# A minibinder for a MoaD family protein

The binder covers a surface of a MoaD family protein from Thermoprotei made of strands, a short helix and neighbouring loops, where exposed hydrophobic side chains mix with charged ones. Two binder helices lie across it, and a binder strand pairs with a target strand.

Target: MRITVKLYGVLRDLAGRETLELSCEYDECVLYRIFEKIVQTHPELKNYINVVDKEIYVRGVNIIINGRHIMFYDINEIVKEDLLIDILPPVSGGS

Starting binder, 82 residues: EEVEITPEQRERLEELWEEFEREGPDEEEREDGRIFASAPFQLLFAKADPVRVKGNKVVLPADFDVDEPLEKMIERLEERRQ

Modelled complex:
């Protein structure tokens, strides 16, 4: 499975890029484990997203997965298609 | 303690999300508007610190008023005059 993460606003500046590319295979493709891998490979995001005990802790950002907000997913489910993950910065507008 | 988004609140938010997606302008605006379609939910996730996602549940700090962001999201939809 291919995972593309798009970063916006201050997150793009923090990461030094606007797109992150990852992949998962088989049992790695559990949604919360995908977020574990995102943060492990890009620790600059850990102040906004962290995974502890199969829970995702989100601080100020919004996470959109294939056009749907993360709140409408079951993060314990196995993903069966490529993902586009948009991570939107806090609404404060722009620094 | 902690407050979970109720099934009724989740269903209402999902309806609002789908409404924003379906009522979007032309295809060019829909692609850019992916960020705008999430804007109502930014009120929920921006005000709570942290938001915890547990399985299919969203858990918020105990003193968080879930109704305020929900009211704002509905108000925003009504401002679109649709």
């Amino acid at each position: 499975m291919r995972i593309t993460v798009k970063l916006y606003g201050v997150l793009r500046d923090l990461a030094g890029r606007e797109t992150l590319e990852l992949s998962c295979e088989y049992d790695e493709c559990v949604l919360y484990r995908i977020f574990e891998k995102i943060v492990q490979t890009h620790p600059e995001l850990k102040n906004y997203i962290n995974v502890v005990d199969k829970e995702i802790y989100v601080r100020g950002v919004n996470i959109i997965i294939n056009g749907r907000h993360i709140m409408f997913y079951d993060i314990n489910e196995i993903v069966k298609e490529d993902l586009l993950i948009d991570i939107l910065p806090p609404v404060s507008g722009g620094s | 303690e902690e407050v979970e988004i109720t099934p009724e609140q989740r269903e209402r938010l999902e309806e609002l999300w789908e409404e924003f997606e379906r009522e979007g302008p032309d295809e060019e605006e829909r692609e850019d508007g992916r960020i705008f379609a999430s804007a109502p939910f930014q009120l929920l996730f921006a005000k709570a610190d942290p938001v915890r996602v547990k399985g299919n549940k969203v858990v918020l700090p105990a003193d968080f008023d879930v109704d305020e962001p929900l009211e704002k999201m509905i108000e925003r939809l009504e401002e679109r005059r649709q």

All structures and effects here are computed, not measured by experiment. Each mutant is built on and compared with the working design, the best so far. Mutations are always in the binder.

## 1. E21->Q/D49->S/R52->Y

E21 grazes target G67, D49 forms a salt bridge with target R59, and R52 bridges to target E55 while resting on Y57. After these mutations, the binder is predicted to lose affinity. Y52 still meets target Y57, but both salt bridges are gone, which probably accounts for the loss.

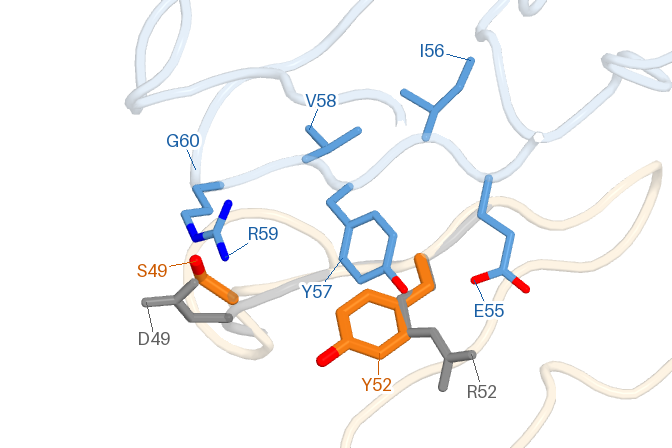
R52->Y and D49->S near target E55, Y57 and R59, with old side chains gray, new ones orange and target residues blue. The close-ups each come from a single predicted structure, whose polar contacts are dashed; some don't hold up in repeat predictions, and the text doesn't count them.

## 2. R10->K/Q42->S

R10 hydrogen-bonds to the backbone of target M71 and F72, and Q42 lies against target N62 and V91. This mutant should bind about as avidly as the working design, which stays. K10 keeps the bond to target M71 and S42 only brushes N62, so the lost contacts seem dispensable here.

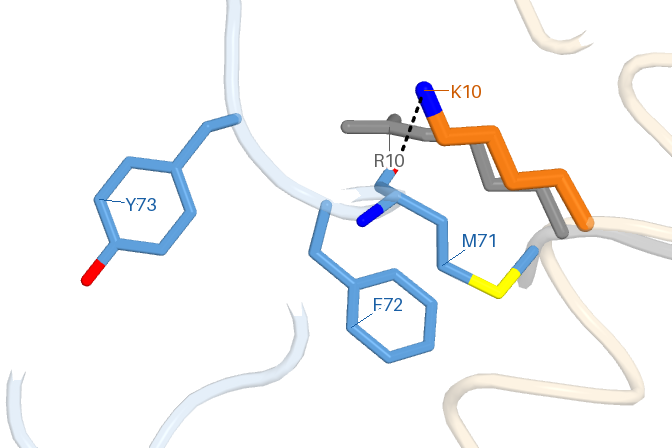
R10->K beside target M71, F72 and Y73.

## 3. R34->G

R34 only skims target Y8 and D86. Removing its side chain leaves predicted affinity about the same, so the mutation is not kept. G34 makes no lasting contact, suggesting that the arginine contributes little in this design.

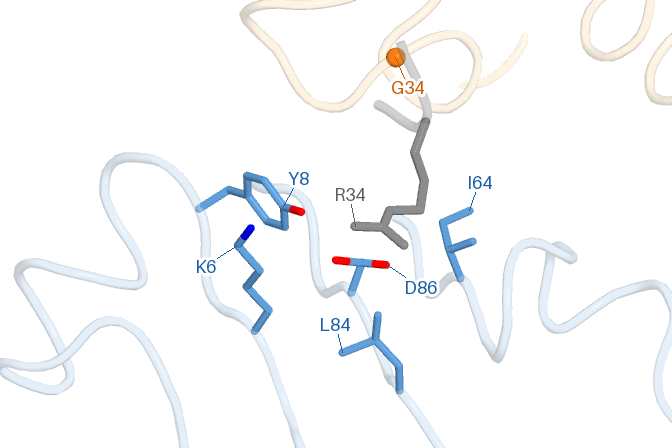
R34->G near target K6, Y8 and D86.

## 4. I5->V/E14->Y/F41->Y

I5 grazes target M71, E14 pairs with target R68 and touches F72, and F41 sits against target H69, M71 and F72. The mutant shows rough parity in computed affinity and is set aside. Y41 keeps the same partners, while Y14 retains target F72 without the salt bridge, which appears expendable.

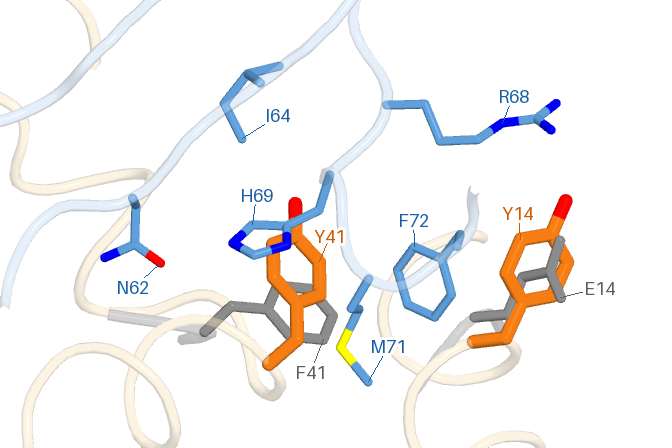
F41->Y and E14->Y near target R68, H69, M71 and F72.

## 5. E14->Q/R34->A/R52->K

E14 and R52 form salt bridges with target R68 and E55 respectively, and R34 is marginal. The mutant is expected to bind about as avidly as the working design, which stands. The bridge to target R68 again goes at no evident cost, while K52 preserves the positive charge and the bridge to target E55.

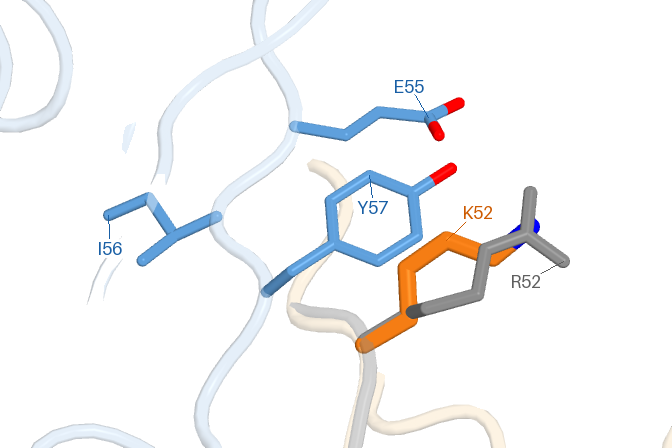
R52->K beside target E55, I56 and Y57.

## 6. I5->L/E18->Y/V51->W

I5 brushes target M71, E18 pairs with target R68, and V51 bonds backbone to backbone with target V58. These mutations do not appreciably alter predicted affinity and are dropped. Y18 hydrogen-bonds to target R68, and W51 adds contact with target V58, H69 and I70. However, binder R10 and L13 lose target F72, perhaps cancelling any benefit.

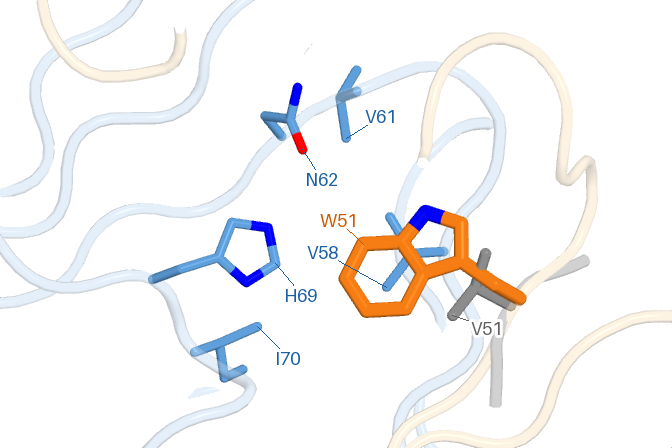
V51->W near target V58, H69 and I70.

## 7. L13->E/F45->M/N56->L

L13 touches target M71 and F72, F45 covers target V58, N62, H69 and M71, and N56 meets target D74. A large loss in affinity is predicted, and the complex cannot be modelled reliably. A charge at position 13, against hydrophobic side chains, is a plausible cause, though no mutation is isolated.

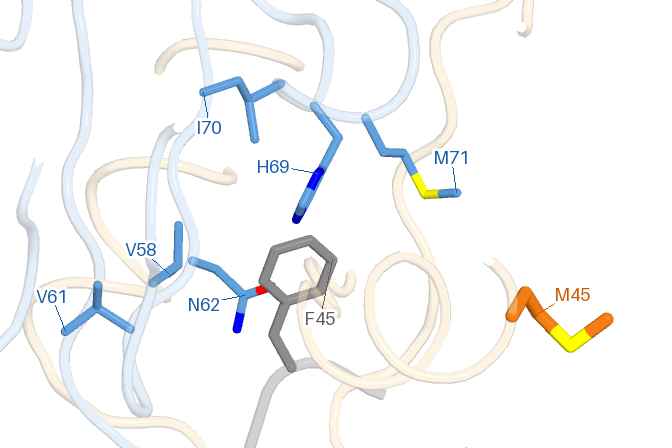
F45->M near target V58, N62, H69 and M71, with the mutant laid onto the earlier design's pose.

## 8. E21->K/P50->Q/V53->L/L70->I

E21 skims target G67, P50 rests on target Y57 and R59, and V53 touches target I75 while pairing with the I56 backbone. Binder L70 is outside the interface. The mutant is predicted to bind more avidly and becomes the working design. K21 hydrogen-bonds to the target G67 backbone and Q50 to target R59. The longer L53 reaches target I56, I70 and I75, probably filling that hydrophobic pocket better, but the credit cannot be divided.

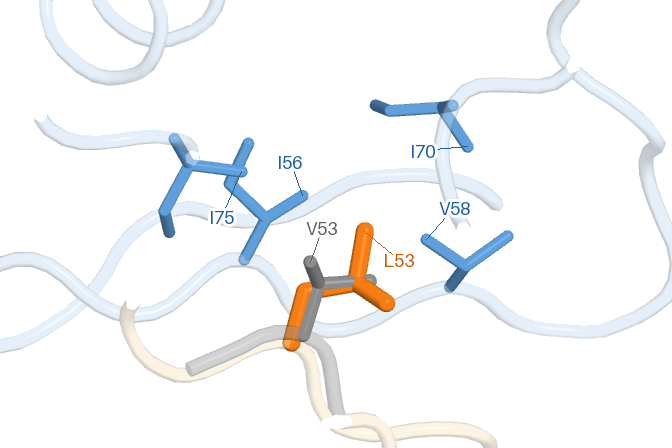
V53->L among target I56, V58, I70 and I75.

## 9. W17->M/L53->V

W17 spans target I64, R68, H69 and F72 and hydrogen-bonds to the G67 backbone, while L53 occupies its pocket. The pair decreases predicted affinity. M17, lacking the broad ring and its NH donor, merely grazes the target, and V53 loses side-chain contact with target I56 and I70. Both probably contribute.

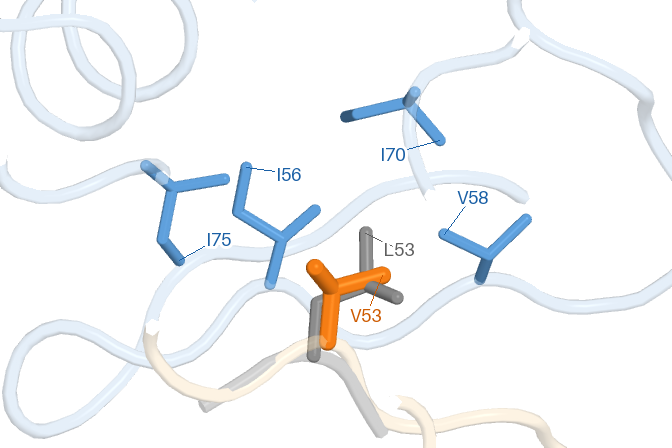
L53->V among target I56, V58, I70 and I75.

## 10. R34->I/F45->Y/N56->Y

In the working design, R34 bridges to target D86 close to the like-charged K6, F45 touches target V58, H69 and M71, and N56 meets target D74. Computed affinity falls sharply, and no trustworthy binding arrangement emerges. As in mutant 7, positions 45 and 56 change together, so their effects cannot be separated.

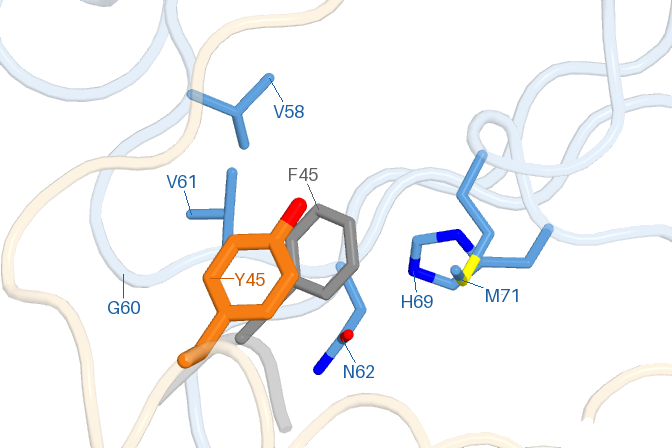
F45->Y near target V58, N62, H69 and M71.

## 11. S38->A/L43->R

S38 lightly touches target I64 and L88, and L43 has no stable target partner. This mutant should bind more avidly, and both mutations carry forward. A38 settles against target I64, a hydrophobic neighbour that plausibly prefers a methyl group to a hydroxyl. R43 makes no steady contact, so any contribution from it may be indirect.

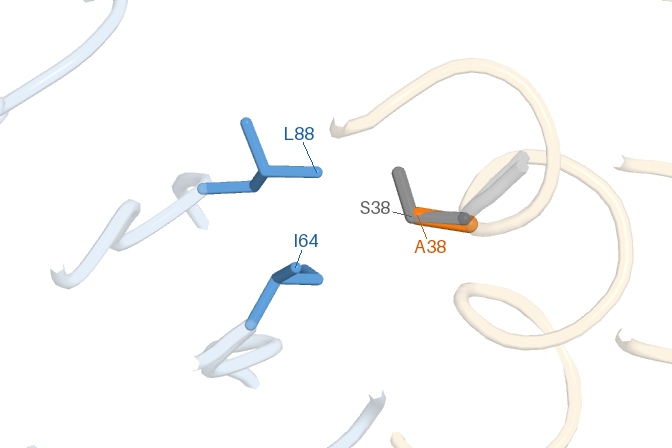
S38->A beside target I64 and L88.

## 12. Q42->S/F45->L/E78->R

Q42 lies against target N62 and V91, F45 against target N62, H69 and M71, and E78 away from the interface. These mutations increase predicted affinity and join the working design. S42 hydrogen-bonds to target N62, L45 meets target G60 and N62, and binder I35 and A38 gain contacts. Smaller side chains may let this helix sit closer, although Q42->S brought no gain in mutant 2's different setting.

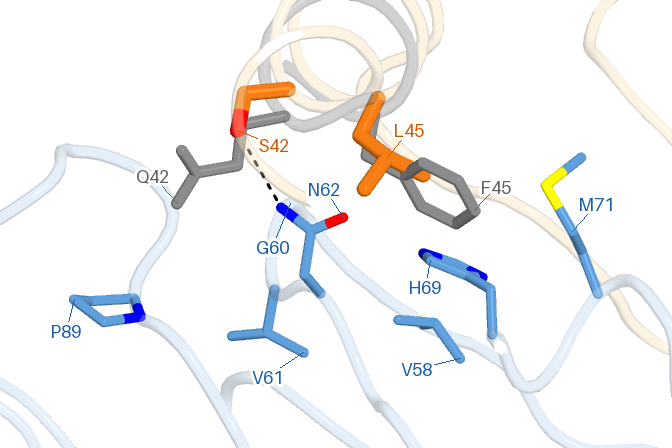
F45->L and Q42->S near target G60, N62, H69 and M71.

## 13. W17->Y/E31->L/F41->L/L53->V

W17 covers target I64, R68, H69 and F72, and E31 grazes target Y8. F41 touches target M71 and F72, and L53 touches target I56, I70 and I75. The prediction is a large loss in affinity. L41 keeps its partners and Y17 makes backbone hydrogen bonds, but Y17 misses target I64, V53 retreats from its pocket, and binder A38 and L45 lose target N62. Thinner packing at several sites probably adds up.

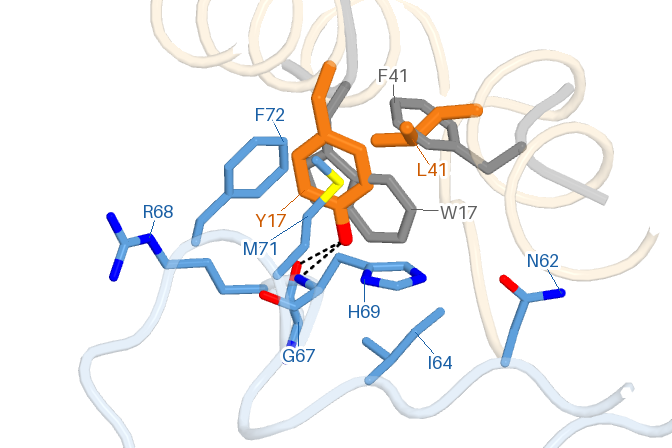
W17->Y and F41->L near target I64, G67, H69, M71 and F72.

## 14. R10->I/R52->Y/K54->N

R10 rests on target F72 and bonds to its backbone, R52 bridges to target E55, and binder K54 touches that same glutamate. The mutant is expected to bind far less avidly, and its placement on the target is uncertain. Removing both positive charges beside target E55 may be responsible, as may losing the hydrogen-bond donor at position 10.

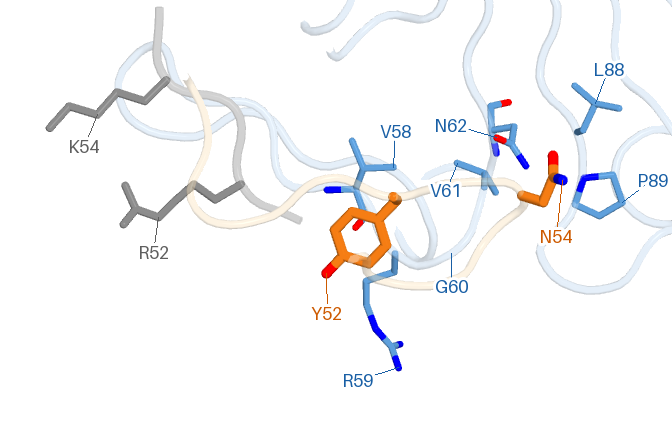
R52->Y and K54->N, laid onto the earlier design's pose, with target V58 to N62, L88 and P89 drawn.

## 15. V3->K

V3 sits in the binder's N-terminal loop with no lasting target contact. The mutation decreases predicted affinity. K3 finds no partner either, and although binder L45 loses target G60, the contacts offer no clear explanation.

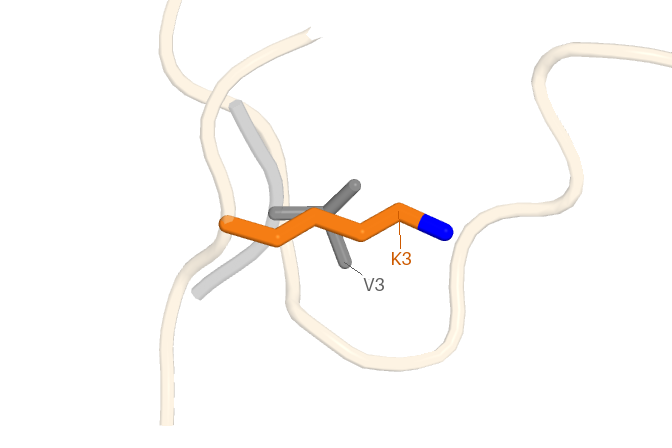
V3->K, with no target residue close enough to draw.

## 16. I5->V/R10->K/Q50->E/L53->F

I5 brushes target M71, R10 bonds to the target F72 backbone, Q50 rests on target Y57 and R59, and L53 sits in its pocket. Modelled affinity drops, even though E50 gains a salt bridge with target R59 and F53 additionally reaches target V58 and M71. Phenylalanine may crowd the pocket. K10 also loses the backbone bond, so the cause remains open.

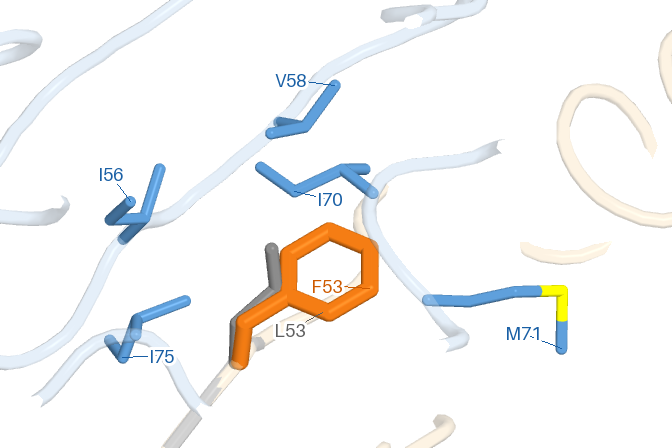
L53->F among target I56, V58, I70, M71 and I75.

## 17. F20->L

F20, in the first helix, has no steady contact with the target. The mutant is predicted to bind far less avidly. L20 makes no contact either, yet binder I35 loses target I64 and L45 loses target G60. The ring may support the binder's fold and so position the second helix.

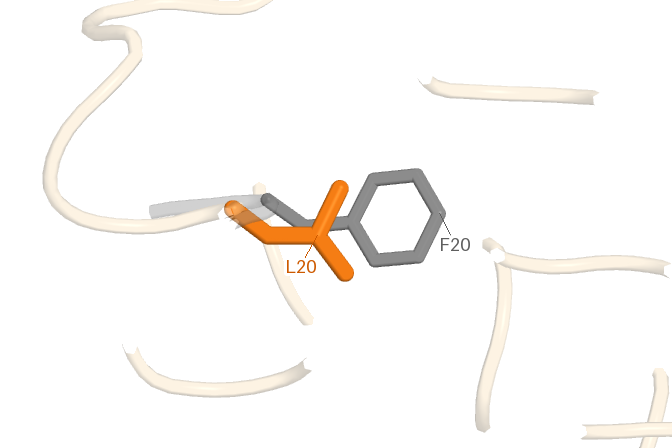
F20->L, with no target residue near enough to show.

## 18. R80->L

R80 lies in the third helix, clear of the target. The mutation increases predicted affinity and is kept. L80 also stays clear, so contacts do not explain the gain.

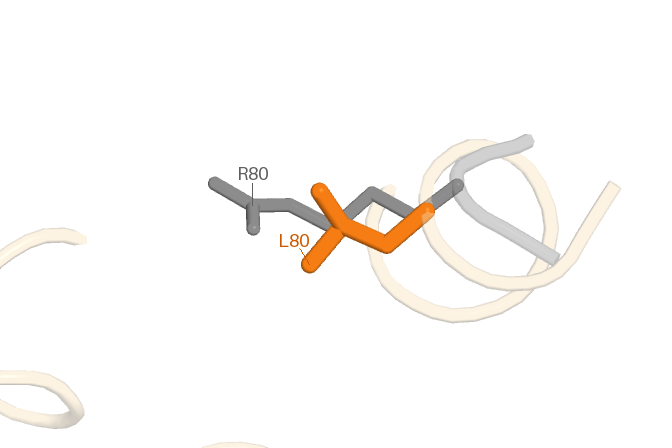
R80->L, with no target residue within drawing range.

## What this target wants

The best design combines mutants 8, 11, 12 and 18. Its interface is modelled with confidence, and its predicted affinity is far above that of the start.

Final binder: EEVEITPEQRERLEELWEEFKREGPDEEEREDGRIFAAAPFSRLLAKADQVRLKGNKVVLPADFDVDEPIEKMIERLRELRQ

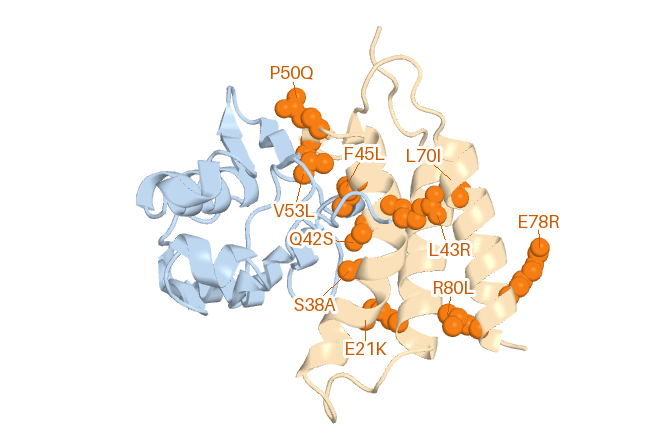
The final complex, with the target pale blue, the binder pale orange and side chains that differ from the start as orange spheres.

The predictions favor hydrophobic cover for target M71 and F72, supplied by binder L13 and F41, with tryptophan at 17 reaching target I64 and the G67 backbone. Along the second helix, I35 covers target Y8 and L88, and the compact A38, S42 and L45 suit the surface around target N62.

They also favor backbone pairing through binder positions 51, 53 and 55, leucine at 53 for the pocket of target I56, I70 and I75, and complementary charges at 49 and 52 facing target R59 and E55. Salt bridges to target R68 seem less important.

The clearest changes to avoid are F20->L and V3->K, each predicted to weaken binding alone despite lying outside the interface. Smaller residues at 17, a charge at 13, tyrosine at 52 and replacements of N56 are also suspect, though that evidence comes only from combined mutations.